Side-Chain Requirements of a Minibinder Against a Pseudomonadota Peptidase

A tryptophan on a loop is the most distinctive residue of the site examined here, on a peptidase from Pseudomonadota. It shares the loop with a proline, and a neighboring helix presents several arginines, a phenylalanine and a lysine. All structures and effects on binding described below are computed estimates that have not been tested by experiment.

Target sequence, possibly a single domain: MIKSFRHKGLEKFYRTGVTTGIQPAHAPRLRRQLFALSKAKKPSDMRAPGWDFHPLHGKGAGAWSVSVNGNWRMTFRFDEDDDAIMVDYLDYH

Starting minibinder, 63 residues: MIDFESMTDEQVLRLAEDYADNPDDPEARRALAEARRRHAGESEYLFLFRVFAEMLEEKIAAQ

Computed backbone of the complex, before any changes:
Amino acid sequence: MIKSFRHKGLEKFYRTGVTTGIQPAHAPRLRRQLFALSKAKKPSDMRAPGWDFHPLHGKGAGAWSVSVNGNWRMTFRFDEDDDAIMVDYLDYH
Amino acid sequence: MIDFESMTDEQVLRLAEDYADNPDDPEARRALAEARRRHAGESEYLFLFRVFAEMLEEKIAAQ
Repeated sequence: MIKSFRHKGLEKFYRTGVTTGIQPAHAPRLRRQLFALSKAKKPSDMRAPGWDFHPLHGKGAGAWSVSVNGNWRMTFRFDEDDDAIMVDYLDYH
Repeated sequence: MIDFESMTDEQVLRLAEDYADNPDDPEARRALAEARRRHAGESEYLFLFRVFAEMLEEKIAAQ
């Protein structure tokens, strides 16, 4: 399951479907990625063609990332219960 | 019509993702059936085949 978000607009989209806090064009991909993340038990479950799944380093160490569109990524960690936490959505340059 | 027999697991997974939230498309149910067939096999993508099929099933049931 997804226990927590860092991004309020993404959380609202996940819980309600409202797109005002995300880019609406990203909604189809984010919906699929969030559905998968809600069912995932380990980071590698999020590996899909075209998602560019990889671990983050430096300040983001311990988190993983998938591509949403362009430079936009969804990032996440897993806790000791194998639940997704600190789910974020940001533009990487 | 989509010819699934000639497609790799990666190509099918891309289609399954695209159809996972499009229950009204006539090809969506064919994509669901193929995702389930590939889930029963040996693939590095077994989790995602299951998940996208579940997503489409939930959309269909939500009528």

On binder helix 1, Glu10 and Leu13 rest against target Pro49, Glu17 engages target Arg29, Arg32 and Trp51, and Asp21 pairs with target Arg32. Binder helix 3 lays a largely nonpolar face across target Phe35, Ala36, Ala48 and Trp51. Each candidate is built from, and compared with, the baseline, meaning the best design so far.

(1) The replacement p.Asp21Ala is predicted to diminish binding greatly. In the baseline, binder Asp21 on helix 1 forms a salt bridge with target Arg32. A methyl group offers the arginine no countercharge, which may explain the result, although the candidate cannot be placed on the target reliably.

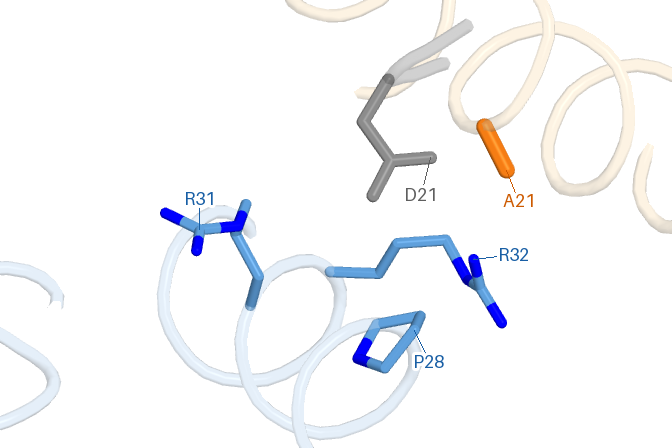
The p.Asp21Ala replacement, with the old side chain in gray, the new one in orange, and target Pro28, Arg31 and Arg32 in blue. In every panel, a dashed line is a polar contact in that particular model; the text goes by what most predictions agree on, which may be fewer bonds.

(2) With p.Glu54Met, the candidate is far inferior by the score. Binder Glu54 on helix 3 lies against target Phe35, ordinarily a reasonable partner for methionine. No dependable binding arrangement emerges, however, and the original contact does not explain why.

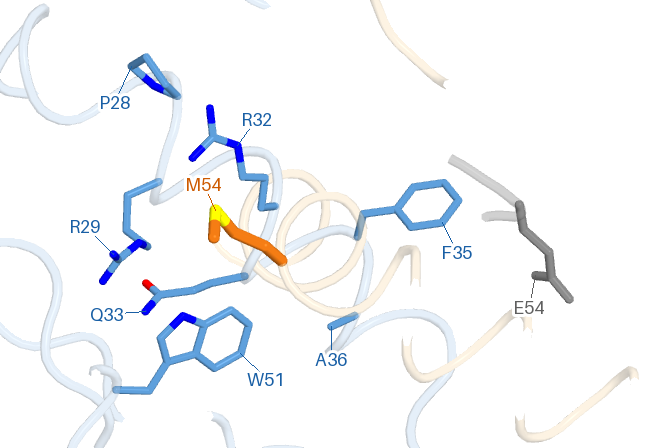
The p.Glu54Met variant laid onto the earlier pose, with target residues including Arg32, Phe35 and Ala36.

(3) The replacement p.Ala20Ile is predicted to boost binding greatly and becomes the baseline. Binder Ala20 on helix 1 has no consistent partner, whereas isoleucine reaches target Arg32. The larger, branched side chain probably covers the hydrocarbon portion of an arginine already held by two binder carboxylates. The gain comes despite loss of the salt bridge between binder Glu17 and target Arg29.

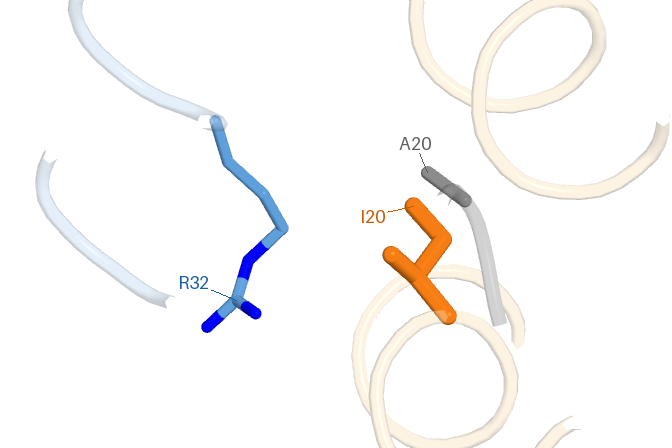
The p.Ala20Ile replacement beside target Arg32.

(4) Next, p.Phe52Met is computed to be highly unfavorable. Binder Phe52 on helix 3 sits against target Trp51, while the methionine variant has no well-defined position on the target. A flexible thioether may be a poor substitute for a flat, rigid ring against the indole.

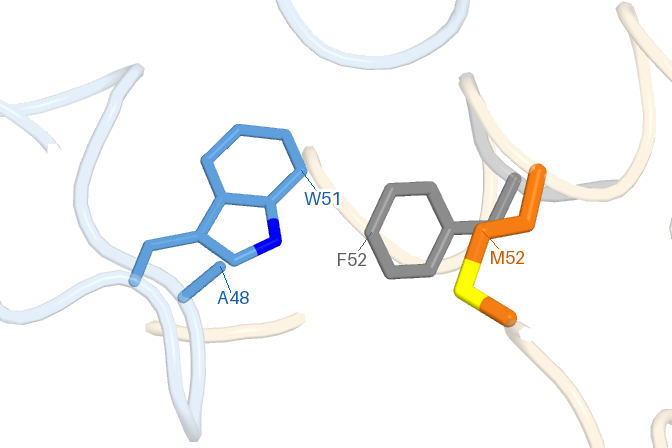
The p.Phe52Met replacement with target Ala48 and Trp51.

(5) A candidate combining p.Leu15Val, p.Phe47His, p.Leu48Gln and p.Glu58Ala is markedly inferior by the score. On binder helix 3, His47 keeps most of the phenylalanine's neighbors and hydrogen-bonds to the backbone of target Ala36, while Gln48 stays against target Ala48 and bonds to the target backbone at Asp45 and Arg47. Binder positions 15 and 58 make no lasting contact. Elsewhere, binder Glu17 regains target Arg29 but releases Trp51, and binder Ile20 leaves target Arg32. The new hydrogen bonds may not repay these losses and the cost of burying polar groups.

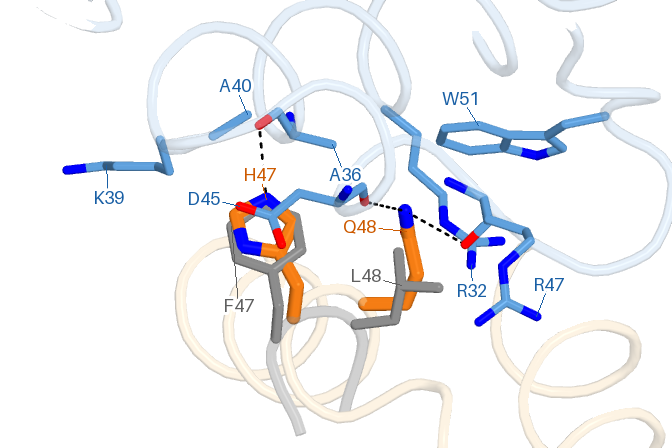
The p.Phe47His and p.Leu48Gln replacements among target residues including Ala36, Asp45, Arg47 and Trp51.

(6) Together, p.Asp21Leu, p.Tyr45Trp, p.Phe47Arg and p.Phe52Asp are predicted to diminish binding sharply. The set removes a countercharge for target Arg32, enlarges a loop residue that only grazes target Arg47, and puts charges where rings met target Lys39 and Trp51. Several of these could be harmful, but the modeled complex is too uncertain to show the new contacts.

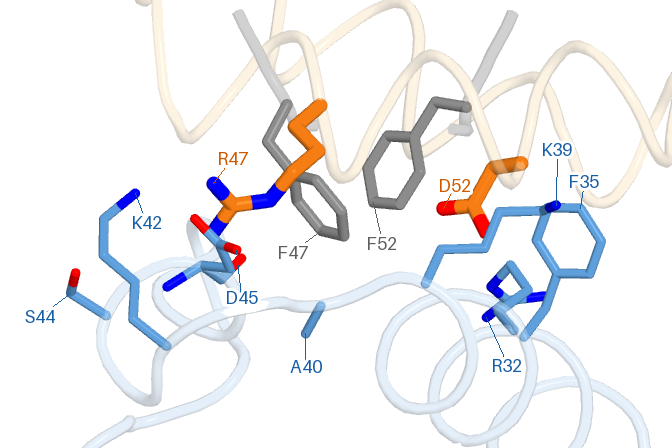
The p.Phe47Arg and p.Phe52Asp replacements overlaid on the earlier pose, with target Phe35, Lys39 and Asp45 among the residues drawn.

(7) The combination of p.Glu10His, p.Asp21Asn, p.Phe47Tyr and p.Phe52Tyr is computed to be strongly unfavorable. Asparagine keeps the shape of binder Asp21 without its charge, both helix 3 rings acquire hydroxyls, and histidine replaces a neighbor of target Pro49. No trustworthy placement results, so the responsible replacement remains unidentified.

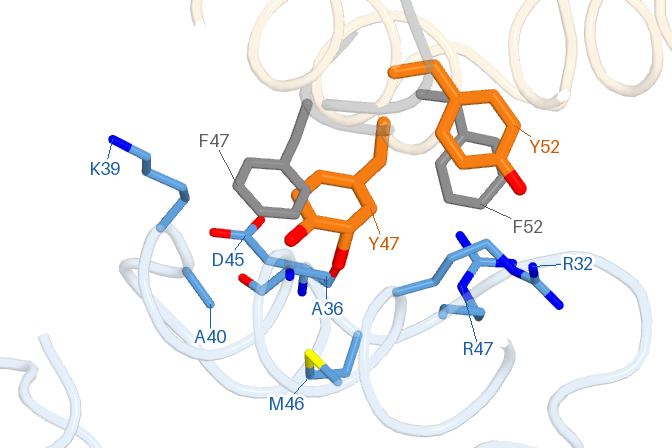
The p.Phe47Tyr and p.Phe52Tyr replacements with target residues including Arg32, Ala36, Lys39 and Asp45.

(8) The replacement p.Arg14Ala leaves the score essentially unchanged, and the baseline stands. Binder Arg14 on helix 1 touches target Pro49, and alanine gives up that contact. It appears dispensable here, perhaps because binder Glu10 and Leu13 also cover the proline.

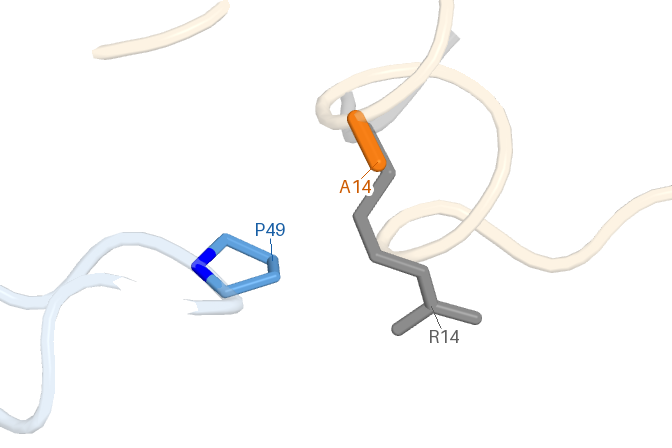
The p.Arg14Ala replacement near target Pro49.

(9) Introducing p.Leu13Tyr, p.Glu44Asp, p.Val51Arg and p.Glu54Asp gives a candidate far inferior by the score. Binder Val51 normally nestles among target Phe35, Ala36 and Lys39, where a long cation could meet both crowding and repulsion. The shorter acids might fail to reach target Arg47 and Phe35, and tyrosine adds bulk at target Pro49. These remain conjectures, as the binding geometry is unresolved.

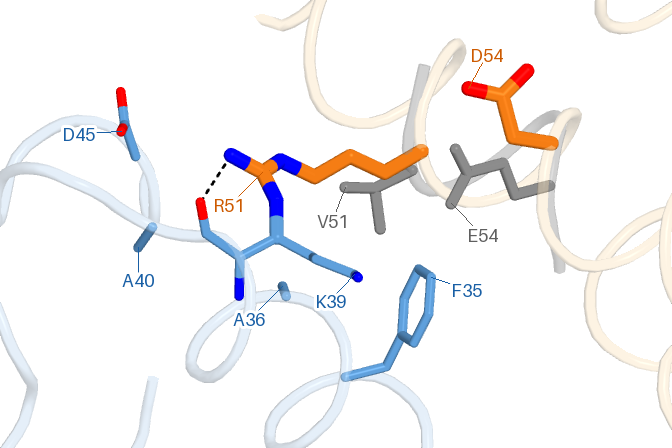
The p.Val51Arg and p.Glu54Asp replacements with target Phe35, Ala36, Lys39, Ala40 and Asp45.

(10) On its own, p.Glu54Ile is predicted to diminish binding severely. The glutamate's contact with target Phe35 gives way to an uncertain complex, as with methionine. Since both a flexible and a branched nonpolar residue fare poorly, binder position 54 probably benefits from its negative charge near the basic target helix.

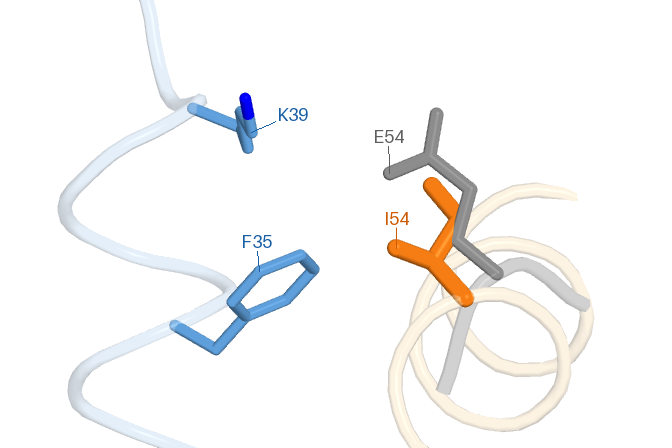
The p.Glu54Ile replacement with target Phe35 and Lys39.

(11) The set p.Glu10Tyr, p.Glu17Met, p.Tyr45Phe and p.Leu48Phe is computed to be very unfavorable. Methionine cannot reproduce the salt bridge from binder Glu17 to target Arg32 and is a poor hydrogen-bond partner for target Trp51. The other replacements add or alter rings along the target loop from Arg47 to Pro49. Their effects cannot be separated, and no credible pose is obtained.

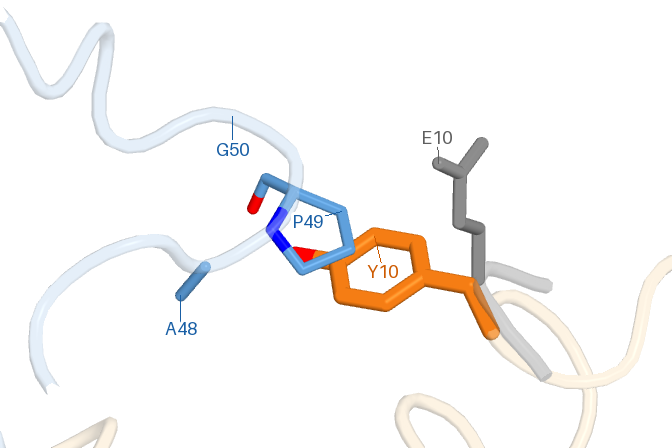
The p.Glu10Tyr replacement superposed on the earlier pose, with target Ala48, Pro49 and Gly50.

(12) The p.Leu13Met candidate is inferior by the score. Like leucine, methionine at this helix 1 position meets target Pro49, but its surroundings shift. Binder Glu10 and Arg14 leave the proline as binder His39 arrives, and the salt bridge from binder Glu44 to target Arg47 lapses into simple contact. Although binder Glu17 recovers target Arg29, leucine's compact shape seems to seat the target loop better.

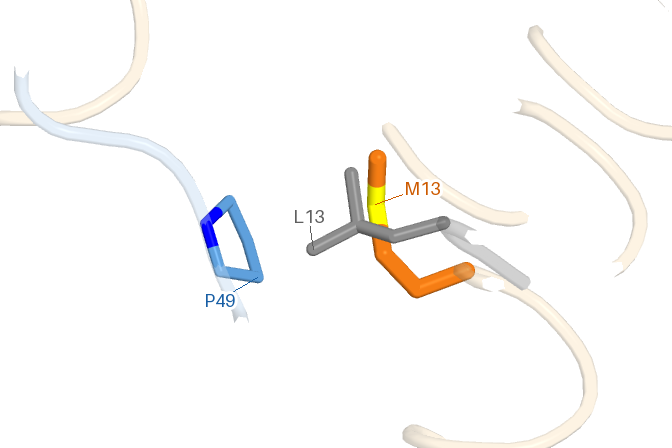
The p.Leu13Met replacement at target Pro49, with the old binder laid onto the new pose.

(13) A large drop in binding is predicted for p.Glu17Gln. Binder Glu17 on helix 1 ties the two parts of the site together, pairing with target Arg32 and hydrogen-bonding to target Trp51. Glutamine is similar in size and can still form hydrogen bonds, yet the candidate finds no reliable orientation. The negative charge is therefore the likely requirement.

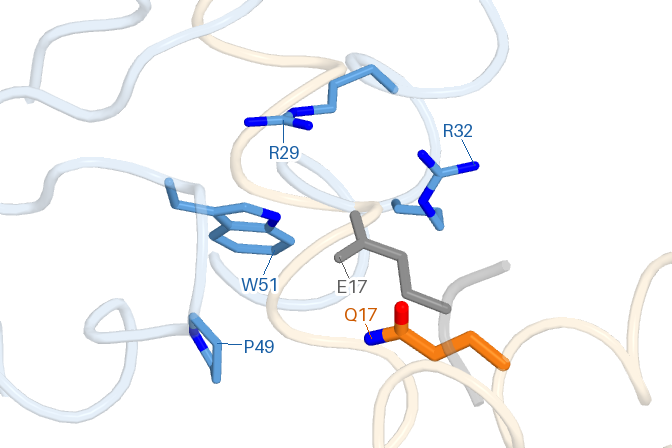
The p.Glu17Gln variant laid onto the earlier pose, with target Arg29, Arg32, Pro49 and Trp51.

(14) Combining p.Arg14Leu, p.Glu44Thr, p.Val51Tyr and p.Phe52Ile is computed to be highly unfavorable. The binder loses the acid paired with target Arg47 and the ring against target Trp51, changes a neighbor of target Pro49, and gains bulk beside target Phe35 and Ala36. The new contacts are indeterminate, although the result is consistent with candidate 4, which also lacks that ring.

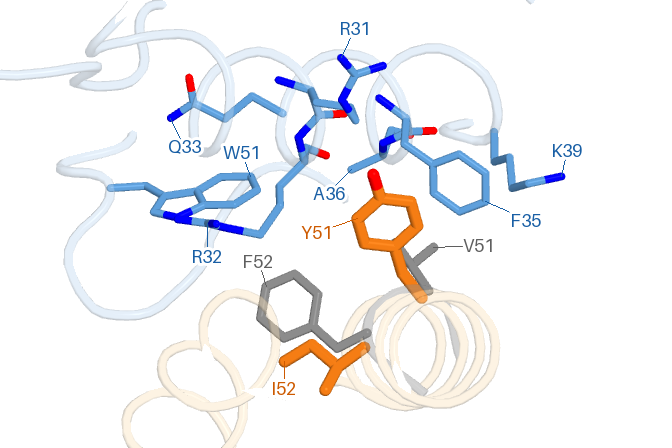
The p.Val51Tyr and p.Phe52Ile replacements overlaid on the earlier pose, with target residues including Phe35, Ala36 and Trp51.

(15) With p.Arg14Leu, p.Ile20Glu, p.Leu48Glu and p.Arg50Tyr, the candidate is far inferior by the score. Carboxylates replace the nonpolar groups that touch target Arg32 and Ala48, while binder positions 14 and 50, which meet target Pro49 and skim target Lys39, lose their charges. The complex is poorly defined, but extra negative charge alone apparently does not satisfy this basic site.

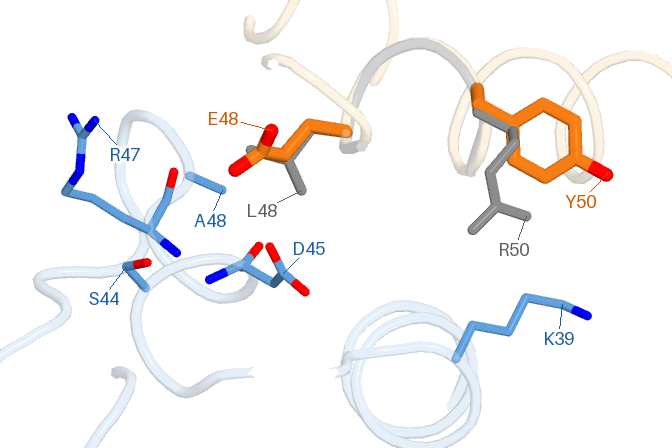
The p.Leu48Glu and p.Arg50Tyr replacements superposed on the earlier pose, with target Lys39, Ser44, Asp45, Arg47 and Ala48.

(16) Together, p.Ala16Val, p.Ala35Gly, p.Glu44Pro and p.Leu48Met are predicted to boost binding, and all four enter the baseline. Where leucine meets only target Ala48, binder Met48 also reaches target Ala36, Met46 and Trp51. Binder Pro44 trades the salt bridge to target Arg47 for a hydrogen bond from its own backbone, while binder Val16 and Gly35 have no regular target partner. Elsewhere, binder Arg14 bonds to the backbone of target Pro49, binder Glu17 regains target Arg29, and binder Tyr45 settles against target Ala48. Fuller packing and a stiffer loop are plausible causes, but neither is isolated.

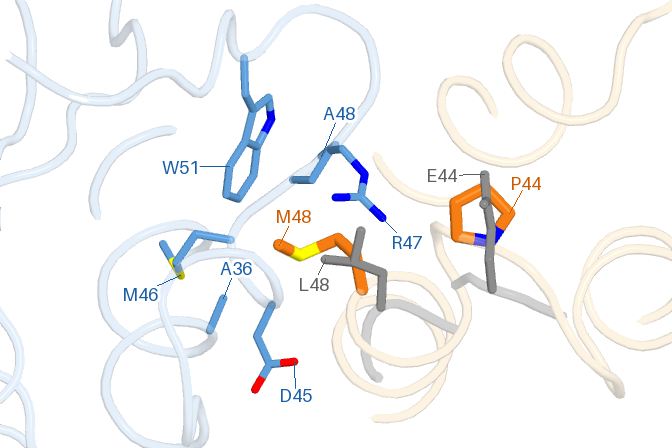
The p.Leu48Met and p.Glu44Pro replacements with target residues including Ala36, Met46, Arg47, Ala48 and Trp51.

(17) The set p.Ile2Leu, p.Ile20Val, p.Ala31Ser and p.Gly35Ala is computed to be unfavorable. Of these binder positions, only 20 consistently meets the target, and valine still touches Arg32 there. Binder Arg14 loses its hydrogen bond to target Pro49, although binder Met48 and Val51 gain contact with target Arg47 and Lys39, respectively. Reduced coverage of target Arg32 would fit candidate 3, but indirect effects from helix 2 or the amino terminus remain possible.

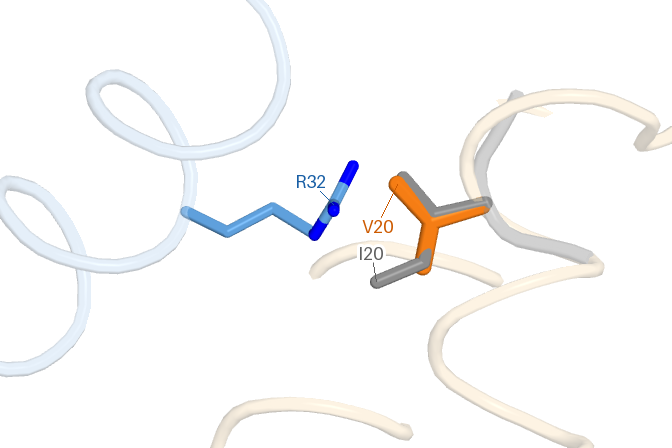
The p.Ile20Val replacement beside target Arg32.

(18) The charge reversal p.Arg14Glu is predicted to diminish binding. It removes a positive charge near target Arg29, but glutamate merely rests on target Pro49 and cannot donate arginine's hydrogen bond to that backbone. The baseline's salt bridge between binder Glu54 and target Lys39 also disappears. These losses may outweigh the relief from repulsion; alanine is tolerated in candidate 8, whose baseline has no such hydrogen bond to lose.

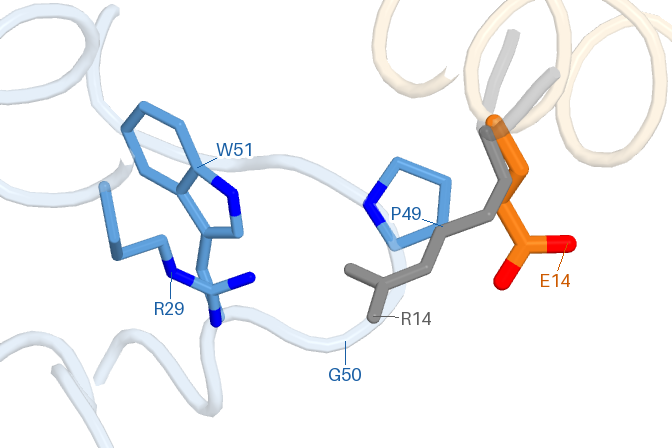
The p.Arg14Glu replacement with target Arg29, Pro49, Gly50 and Trp51.

(19) A candidate bearing p.Glu17Asp, p.Pro44Lys, p.Met48Tyr and p.Met55Phe is greatly inferior by the score. Aspartate shortens the reach toward target Arg29, Arg32 and Trp51, and lysine brings a like charge toward target Arg47. Rigid rings replace two adaptable methionines, one beside target Ala48 and the other across target Arg31, Arg32 and Phe35. Any of these could contribute, and the model offers no firm arrangement to distinguish them.

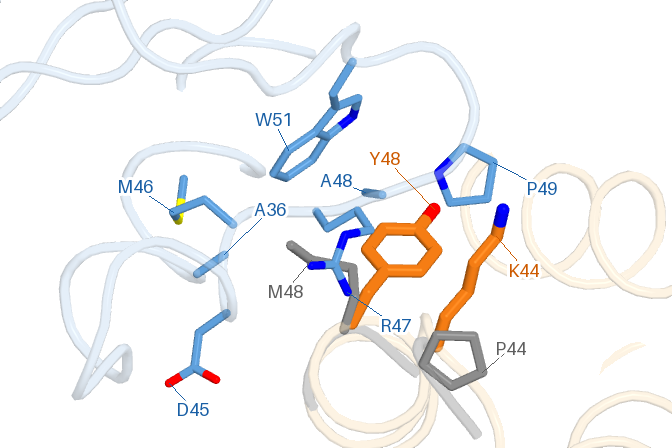
The p.Met48Tyr and p.Pro44Lys replacements among target residues including Met46, Arg47, Ala48 and Trp51.

The best design overall is candidate 16, which carries p.Ala16Val, p.Ala20Ile, p.Ala35Gly, p.Glu44Pro and p.Leu48Met. It is far superior to the starting design by the score, and its interface is predicted with confidence.

Final sequence: MIDFESMTDEQVLRLVEDYIDNPDDPEARRALAEGRRRHAGESPYLFMFRVFAEMLEEKIAAQ

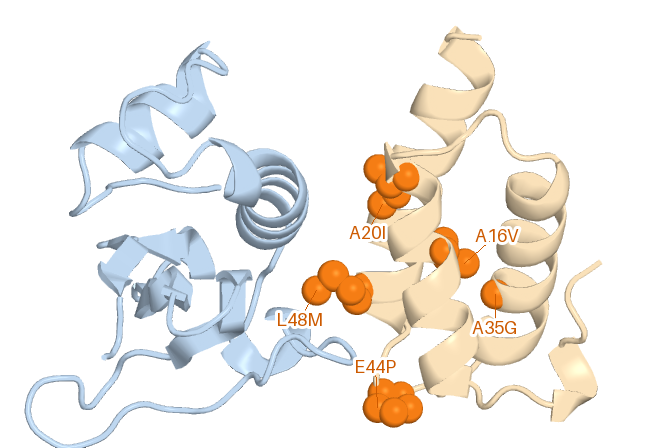
The whole final complex, with the target in pale blue, the binder in pale orange, and side chains that differ from the start as orange spheres.

The predictions favor a binder that surrounds target Arg32 with both charge and nonpolar surface. On binder helix 1, this means glutamate at 17, which also reaches target Trp51, aspartate at 21, and isoleucine at 20. At target Pro49, leucine is preferred to methionine at binder position 13, and arginine to glutamate at 14.

On binder helix 3, the predictions favor phenylalanine at 52 against target Trp51 and glutamate at 54 beside target Phe35 and Lys39. Binder Phe47, Met48, Val51 and Met55 complete the nonpolar face, with Pro44 and Tyr45 in the preceding loop, although the evidence for these comes only from combined replacements. The changes to avoid are neutralizing the binder acids at 17, 21 or 54, removing the ring at 52 and, less certainly, introducing polar, charged or bulkier groups into the nonpolar face.